Client: The site I care about centres on a tryptophan in a helix of the Meloidogyne L-fucosyltransferase.
The target sequence is MGILAEIKKVDINDFYQIFQSPNSPLLIGIHARHGIDLTMHQRNQRYGHTVATSEYYKNAMEFFTKKIKNNLIIFLVISDNMSWAKRNIGGIEGSNKRIFIKYLNSGYREIDMAILAKCNHLIISTGTFSWWSAYLLQTKKNNSKIIYFGDWPKKGSLLERIVEKRDYFMPSWIPMK
My 63-residue starting minibinder is MRRRYSYDDDEDEEDMFRFMRKIMKKFPGKLTKEVIDEMIKYVKKNASRSNADLLVYVLLNLR

In silico complex, binder last:
């Protein structure tokens, strides 16, 4: 039985059921790419890939918490480096009883992307997985807000010379750093 | 745990940007059920097997 048959048995609504409350919480997906392939692979670093920082995620989360006052907010964190994500994405809850951060590991990238693409809003990382999550969400829900890491590609790099950001990031997406 | 987010080299990155631009050009509107069905056909024909499996799963969940 292939991987597709295995993941088709999973009802992704089970991952949302703890978020089904009378107050209809807003789900804000966070994709945190901080794995060994991005941070340690010399070709990716020399080509000009950058890694979204903890400050970026803090600023992006604060964008939502400052603009959305009347809803429960659940930030759903999906990452290829959950240890990094738990250490570096958080700490904005304070005494605020309406803001929650959940770290979710489904075990499958297919399920992870489906979860992200069904959120209300997204804070994305660099790379293809993040882009597809955001593109599919926004083209399905045109009122969604997408925050992306604006310091990609690295300034002065080869990748910066060949990537036109307007061709990659949709006009409605919001850069932050 | 399985790692599904990795990049291997610069050729994959450039191919990724070309495919993403093709998707945006071919499917410029809202992701309706009809557009999802057409995008599934397109992705099956034009993406790698691994990426097609990923995207088809997600598209079916959005349909």
């Amino acid at each position: 039985m292939g991987i597709l048959a295995e993941i088709k048995k999973v009802d992704i609504n089970d991952f949302y059921q703890i978020f089904q409350s009378p107050n209809s919480p807003l789900l804000i997906g966070i994709h945190a790419r901080h794995g060994i392939d991005l941070t340690m692979h010399q070709r990716n670093q020399r080509y000009g890939h950058t890694v979204a920082t903890s400050e970026y995620y803090k600023n992006a989360m604060e964008f939502f918490t400052k603009k959305i006052k009347n809803n429960l907010i659940i930030f759903l964190v999906i990452s290829d480096n959950m240890s990094w994500a738990k250490r570096n994405i958080g700490g904005i809850e304070g005494s605020n009883k309406r803001i929650f951060i959940k770290y979710l590991n489904s075990g499958y990238r297919e399920i992870d992307m489906a979860i992200l693409a069904k959120c209300n809003h997204l804070i994305i990382s660099t790379g293809t997985f993040s882009w597809w999550s955001a593109y599919l969400l926004q083209t399905k829900k045109n009122n969604s807000k997408i925050i992306y890491f604006g310091d990609w590609p690295k300034k002065g790099s080869l990748l910066e010379r060949i990537v036109e950001k307007r061709d990659y990031f949709m006009p409605s997406w919001i850069p932050m750093k | 745990m399985r790692r599904r987010y990795s990049y291997d080299d610069d050729e994959d990155e450039e191919d990724m940007f070309r495919f993403m631009r093709k998707i945006m050009k071919k499917f410029p509107g809202k992701l309706t059920k009809e557009v999802i069905d057409e995008m599934i056909k397109y992705v099956k024909k034009n993406a790698s097997r691994s990426n097609a499996d990923l995207l088809v799963y997600v598209l079916l969940n959005l349909r």

Consultant: That is target W132, flanked by W131 and Y135, with binder helices 1 and 3 lying against it. Structures and outcomes here are computed, so real binding may differ. Mutated positions are always the binder's, and their partners the target's.

Client: N51 in helix 3 grazes R109. Does N51L outperform the starting design?

Consultant: Yes, it is predicted to, and it becomes the parent. L51 rests against W132, whose broad ring probably suits leucine better than a polar amide.

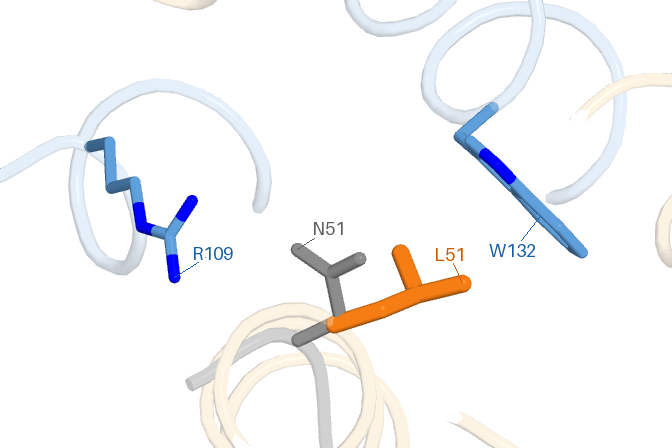
N51L near target R109 and W132, with the old side chain gray, the new one orange and target residues blue. The close-ups each come from a single predicted structure, whose polar contacts are dashed; the text follows the consensus of the predictions, so the two can differ.

Client: R4 skims R109, F19 lies on W132, R21 pairs with D167, and L54 meets R109, E110 and M113. Say what R4Y/F19Y/R21Y/L54R does to the interaction.

Consultant: It loosens it greatly in the prediction, leaving no reliable pose. Removing a salt bridge and putting arginine beside R109 could both hurt.

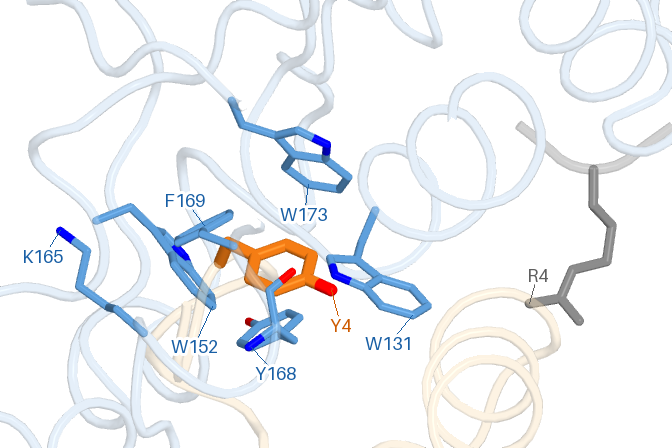
R4Y laid onto the parent's pose, with target W131, W152 and Y168.

Client: M24 in helix 1 touches W131, Y135 and Y168. Does M24K make the binder stick better?

Consultant: No, predicted binding stays roughly level. Lysine lies along W131, Y135 and M170 and adds a salt bridge and hydrogen bond to D167. Binder L51 loses W132, perhaps offsetting that.

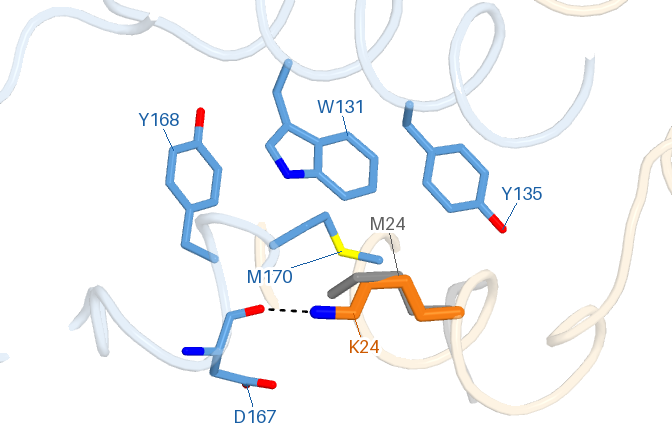
M24K with target W131, Y135, D167 and M170.

Client: Nearby, I23 sits against W132 and Y135. Does I23V leave affinity intact?

Consultant: Yes, computed affinity holds, and the parent stays. Valine reaches both rings, so the extra carbon seems dispensable.

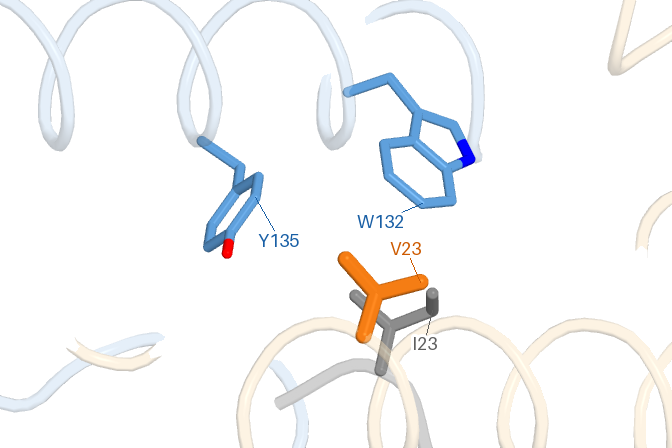
I23V beside target W132 and Y135.

Client: Y5 touches D80, E14 touches I162, S50 hydrogen-bonds to R109, and L54 covers R109, E110 and M113. True or false: Y5L/E14Q/S50Y/L54K boosts affinity.

Consultant: False; predicted affinity falls. L5 and Y50 have no stable partners, Q14 only brushes Y47, and K54 keeps just E110, as a salt bridge. One charge pair apparently cannot replace so much.

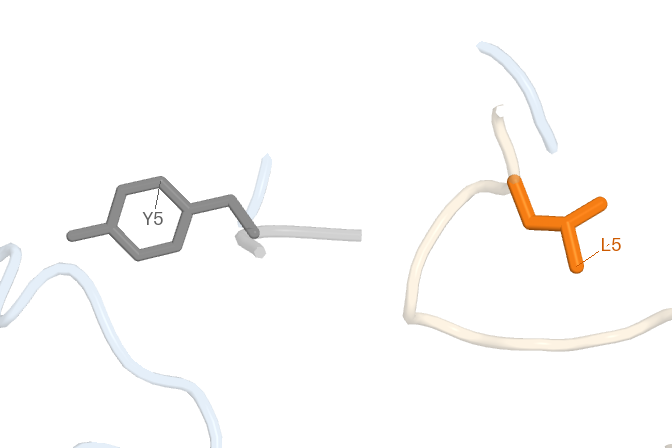
Y5L, with the old binder laid onto the new pose and no target residue close enough to draw.

Client: R2, in the opening loop, hardly reaches G107. Does R2E outperform the parent?

Consultant: No, it underperforms in the model. E2 skims M82, S83 and N105, and the binder shifts. Despite new hydrogen bonds, binder L31 and S50 lose their backbone bonds to T139 and R109, which may explain the drop.

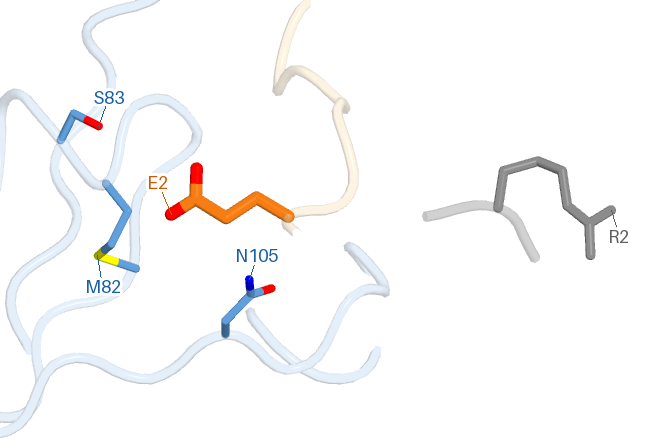
R2E with target M82, S83 and N105, the old binder laid onto the new pose.

Client: M1 grazes Y108, R21 pairs with D167, I23 touches W132 and Y135, and L51 touches W132. What does M1Y/R21K/I23F/L51E do?

Consultant: It loosens the modelled interaction. Y1 has no lasting contact, K21 keeps the salt bridge, and F23 keeps both rings. E51 hydrogen-bonds to W132, possibly a poor exchange for nonpolar packing, though F23's bulk is also suspect.

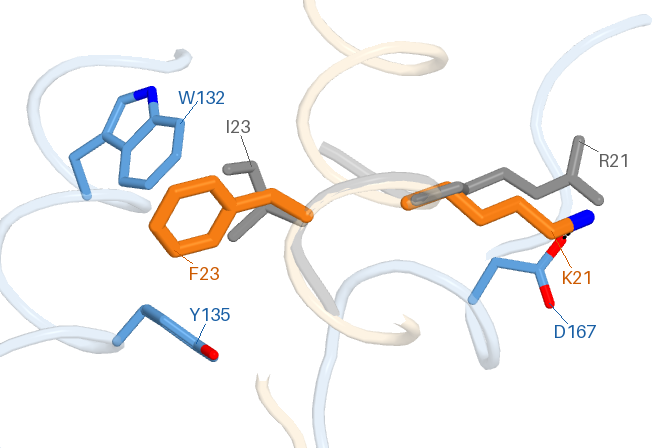
I23F and R21K with target W132, Y135 and D167.

Client: E13 hydrogen-bonds to H49 and S50 to R109. F17 meets W152, L159, V163 and Y168, and M24 meets W131, Y135 and Y168. Does E13P/F17Y/M24L/S50R improve binding?

Consultant: No, predicted binding hardly moves. P13 touches Y47 and L159, Y17 hydrogen-bonds to the E164 backbone, and L24 stays on W131 and Y135. R50 keeps the backbone bond but brings like charge near R109. Gains and losses may cancel.

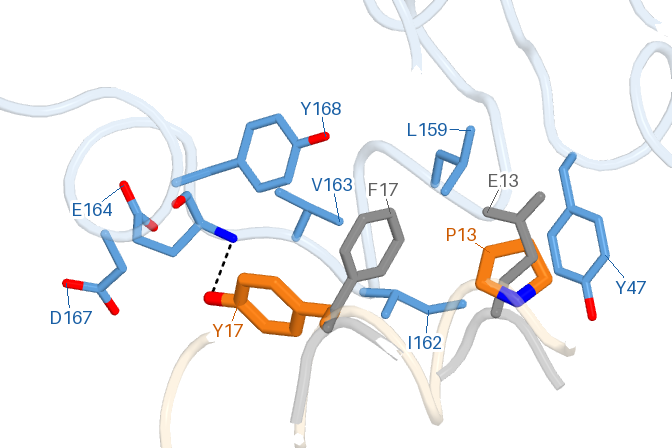
F17Y and E13P with target Y47, L159, V163, E164 and Y168.

Client: M1 skims Y108, Y5 touches D80, F17 fills the patch around V163, and L55 lies on W132. Does affinity survive M1P/Y5F/F17T/L55D?

Consultant: No, predicted affinity drops steeply, with no dependable pose. Threonine is probably too small for that patch, and aspartate is costly to bury against tryptophan.

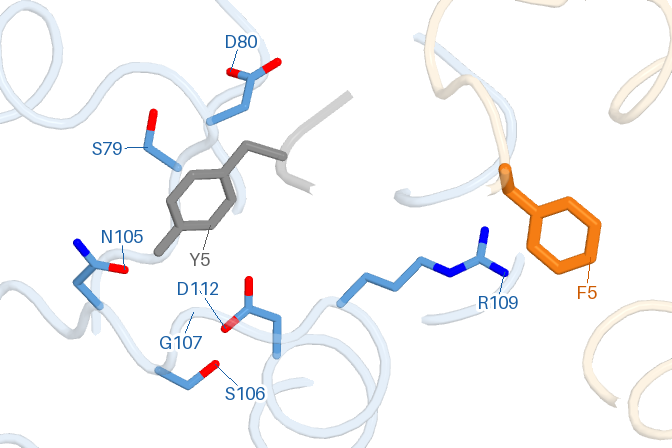
Y5F laid onto the parent's pose, near target D80 and R109.

Client: R3 touches Y108, S6 hydrogen-bonds to D37, and D8 brushes R33 and D37. Loop residue L31 lies against T139 and K140, bonding backbone to backbone with T139. True or false: R3L/S6Y/D8N/L31K raises affinity.

Consultant: False; the computed affinity is far lower and the pose uncertain. Lysine beside K140 might unsettle that loop, but it is not tested alone.

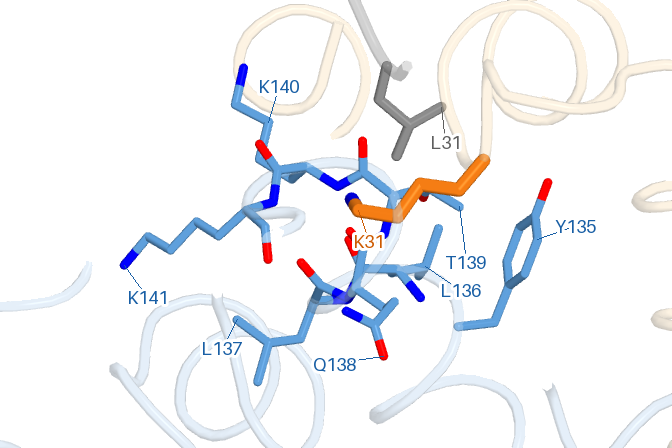
L31K laid onto the parent's pose, near target T139 and K140.

Client: Back to L55, on W132. Does L55I beat the parent?

Consultant: No, they are predicted to perform alike. Isoleucine keeps W132 and adds M113, while binder L51 slips off W132. Either nonpolar shape seems acceptable.

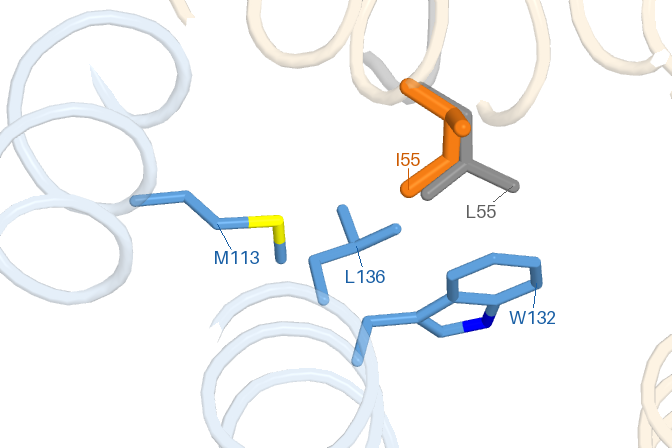
L55I with target M113, W132 and L136.

Client: M16 touches T128; M20 touches T128, W131, W132 and Y168; M24 touches W131, Y135 and Y168; K30 skims T139 and K140. What does M16Q/M20Q/M24K/K30L do?

Consultant: It tightens the predicted interaction, making this the parent. Q16 hydrogen-bonds to T128, Q20 to Y168 and K24 to the D167 backbone, while L30 grazes T139. Long polar side chains may suit this face by packing and bonding at once. M24K alone is neutral, and no single mutation can take the credit.

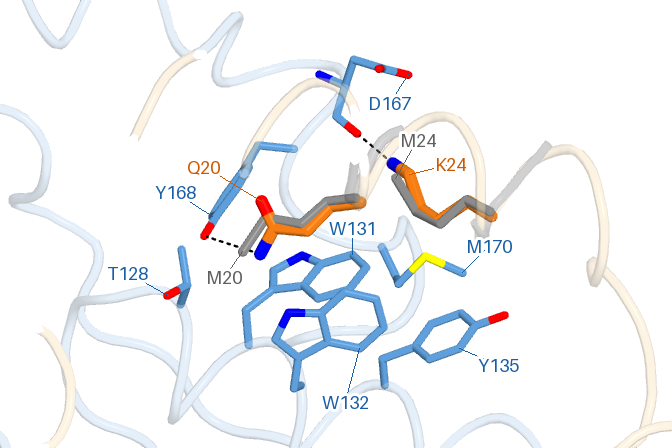
M24K and M20Q with target W131, W132, D167 and Y168.

Client: R2 brushes Y108, F19 and I23 lie on W132, and S50 bonds to R109. Does R2F/F19D/I23V/S50N help it stick?

Consultant: No, modelled binding is much worse, without a trustworthy pose. I23V is tolerated in the earlier parent, so I suspect the others, especially the charge F19D puts beside W132.

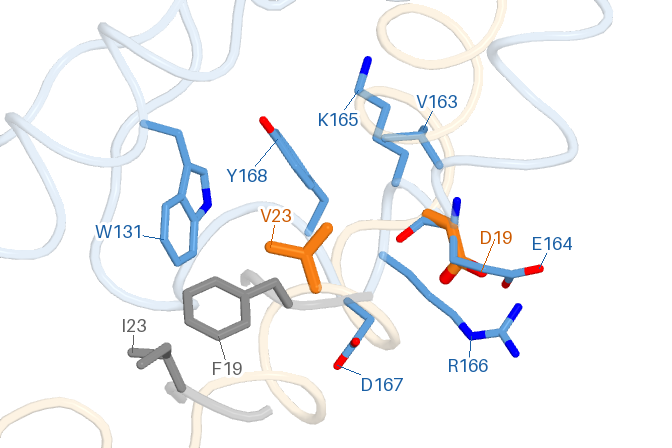
I23V and F19D laid onto the parent's pose, with target W131, D167 and Y168.

Client: M1 grazes Y108, S6 grazes D37, V35 in helix 2 has no regular partner, and L54 meets R109, E110, M113 and F129. Does M1L/S6D/V35E/L54M preserve affinity?

Consultant: Predicted affinity actually rises, so this becomes the parent. M54 keeps all four partners, while L1, D6 and E35 make no steady contact. Elsewhere, binder L30 gains K141, M39 gains Y135 and Y57 gains A114. Flexible methionine may let the binder settle, but the contacts leave the cause open.

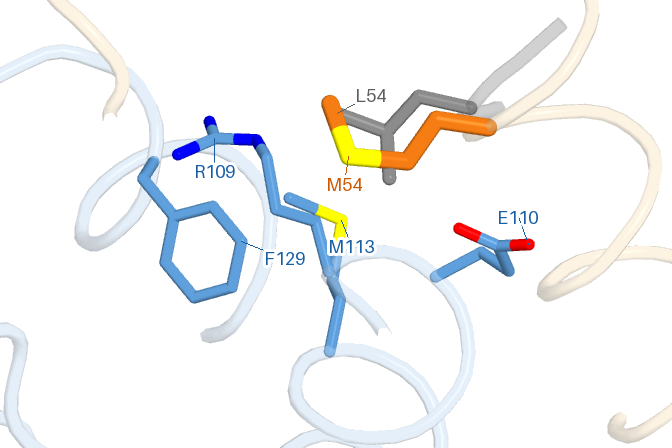
L54M with target R109, E110, M113 and F129.

Client: V58 in helix 3 nestles against M113, A114 and L136. True or false: V58F boosts affinity.

Consultant: False; expected affinity falls sharply. F58 trades M113 for A117, and binder M39, L59 and N61 lose their contacts with Y135, L136 and K118. The ring probably props the surfaces apart.

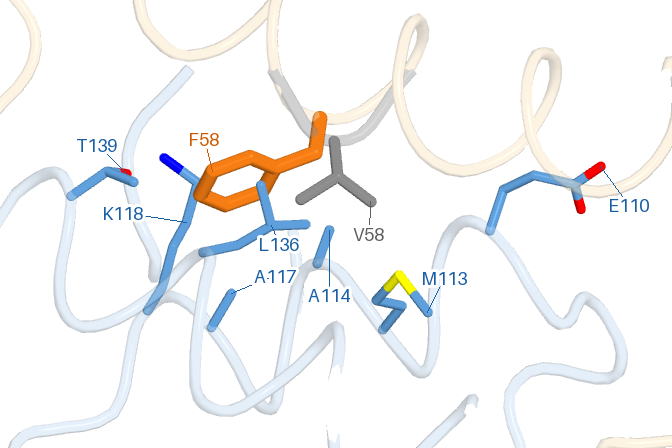
V58F with target M113, A114, A117 and L136.

Client: Y7 hydrogen-bonds to R109, E14 touches I162, and F19 and L55 touch W132. Does Y7M/E14R/F19M/L55Q outperform the parent?

Consultant: No, it underperforms badly in the prediction, and its placement is unclear. Losing tyrosine's hydrogen bond while changing two partners of W132 is plausibly too much.

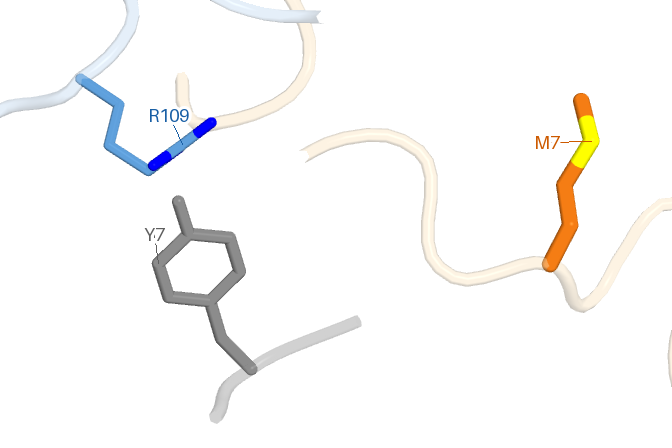
Y7M laid onto the parent's pose, beside target R109.

Client: Q16 bonds to T128, L30 lies along K140 to N142, Y57 covers E110, I111 and A114, and V58 meets M113, A114 and L136. What does Q16D/L30A/Y57H/V58L do?

Consultant: It greatly loosens the computed interaction. D16 and A30 make only glancing contacts and H57 none that lasts, though L58 keeps its partners. The binder shifts, losing both salt bridges to D167. The three shorter side chains may simply not reach.

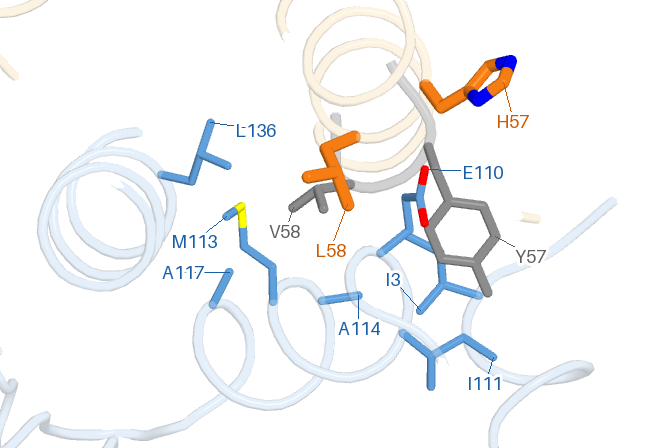
V58L and Y57H with target E110, I111, M113, A114 and L136.

Client: E14 touches I162, M39 touches Y135, and F19 and L51 touch W132. Does E14I/F19Q/M39L/L51Q bind better?

Consultant: No, predicted binding is far worse, and no pose is convincing. Two amides replacing nonpolar cover on W132 are the likeliest cause.

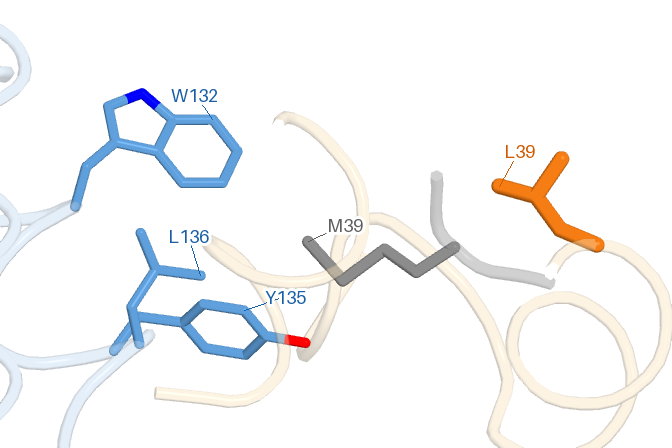
M39L laid onto the parent's pose, with target W132, Y135 and L136.

Client: I23 still rests on W132 and Y135. Does I23W leave affinity intact?

Consultant: No, modelled affinity drops heavily. W23 touches both rings and hydrogen-bonds to Y135, but binder M39 loses Y135. Since valine is tolerated and phenylalanine appears in a poorer design, space here seems limited.

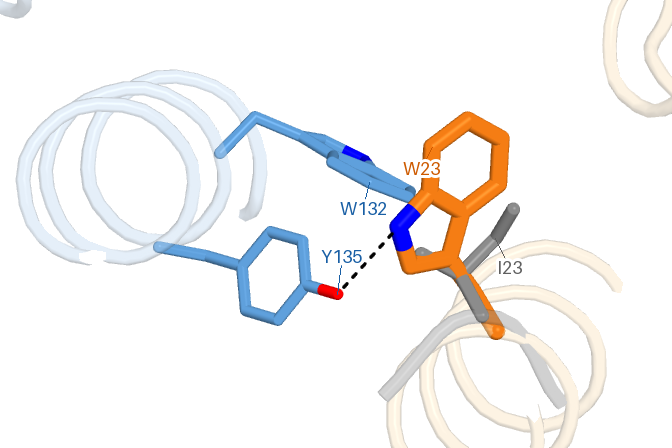
I23W beside target W132 and Y135.

Client: Which design comes out best?

Consultant: The one combining N51L, M16Q/M20Q/M24K/K30L and M1L/S6D/V35E/L54M. It is predicted to bind far better than the start, with a confidently modelled interface.
Its sequence is LRRRYDYDDDEDEEDQFRFQRKIKKKFPGLLTKEEIDEMIKYVKKNASRSLADMLVYVLLNLR

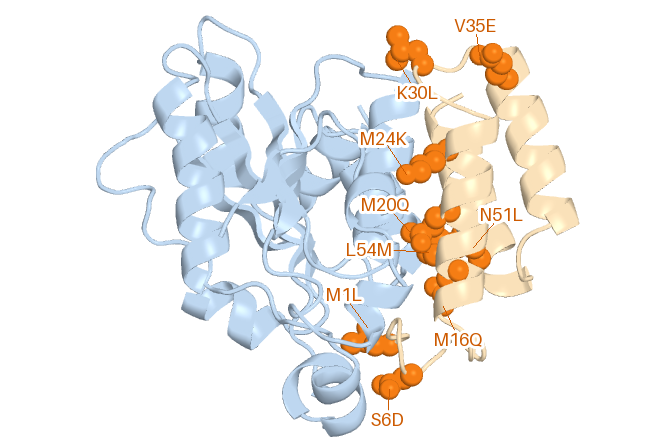
The final complex, with the target pale blue, the binder pale orange and side chains changed from the start as orange spheres.

Client: What does this target want from a binder?

Consultant: The predictions favor nonpolar cover around target W132, from binder F19, L51, leucine or isoleucine at 55, and isoleucine or valine at 23. They favor an aromatic at 17 against V163 and Y168, and long polar side chains at 16, 20, 21 and 24 facing T128, Y168 and D167. On helix 3, M54, Y57 and a small V58 suit the stretch from R109 to A114, while L31 holds the backbone of T139.

They disfavor large rings at 23 and 58, and charge reversal at 2. Charged or polar replacements at 19, 51, 54 and 55 also look worth avoiding, though that rests mostly on designs with several mutations.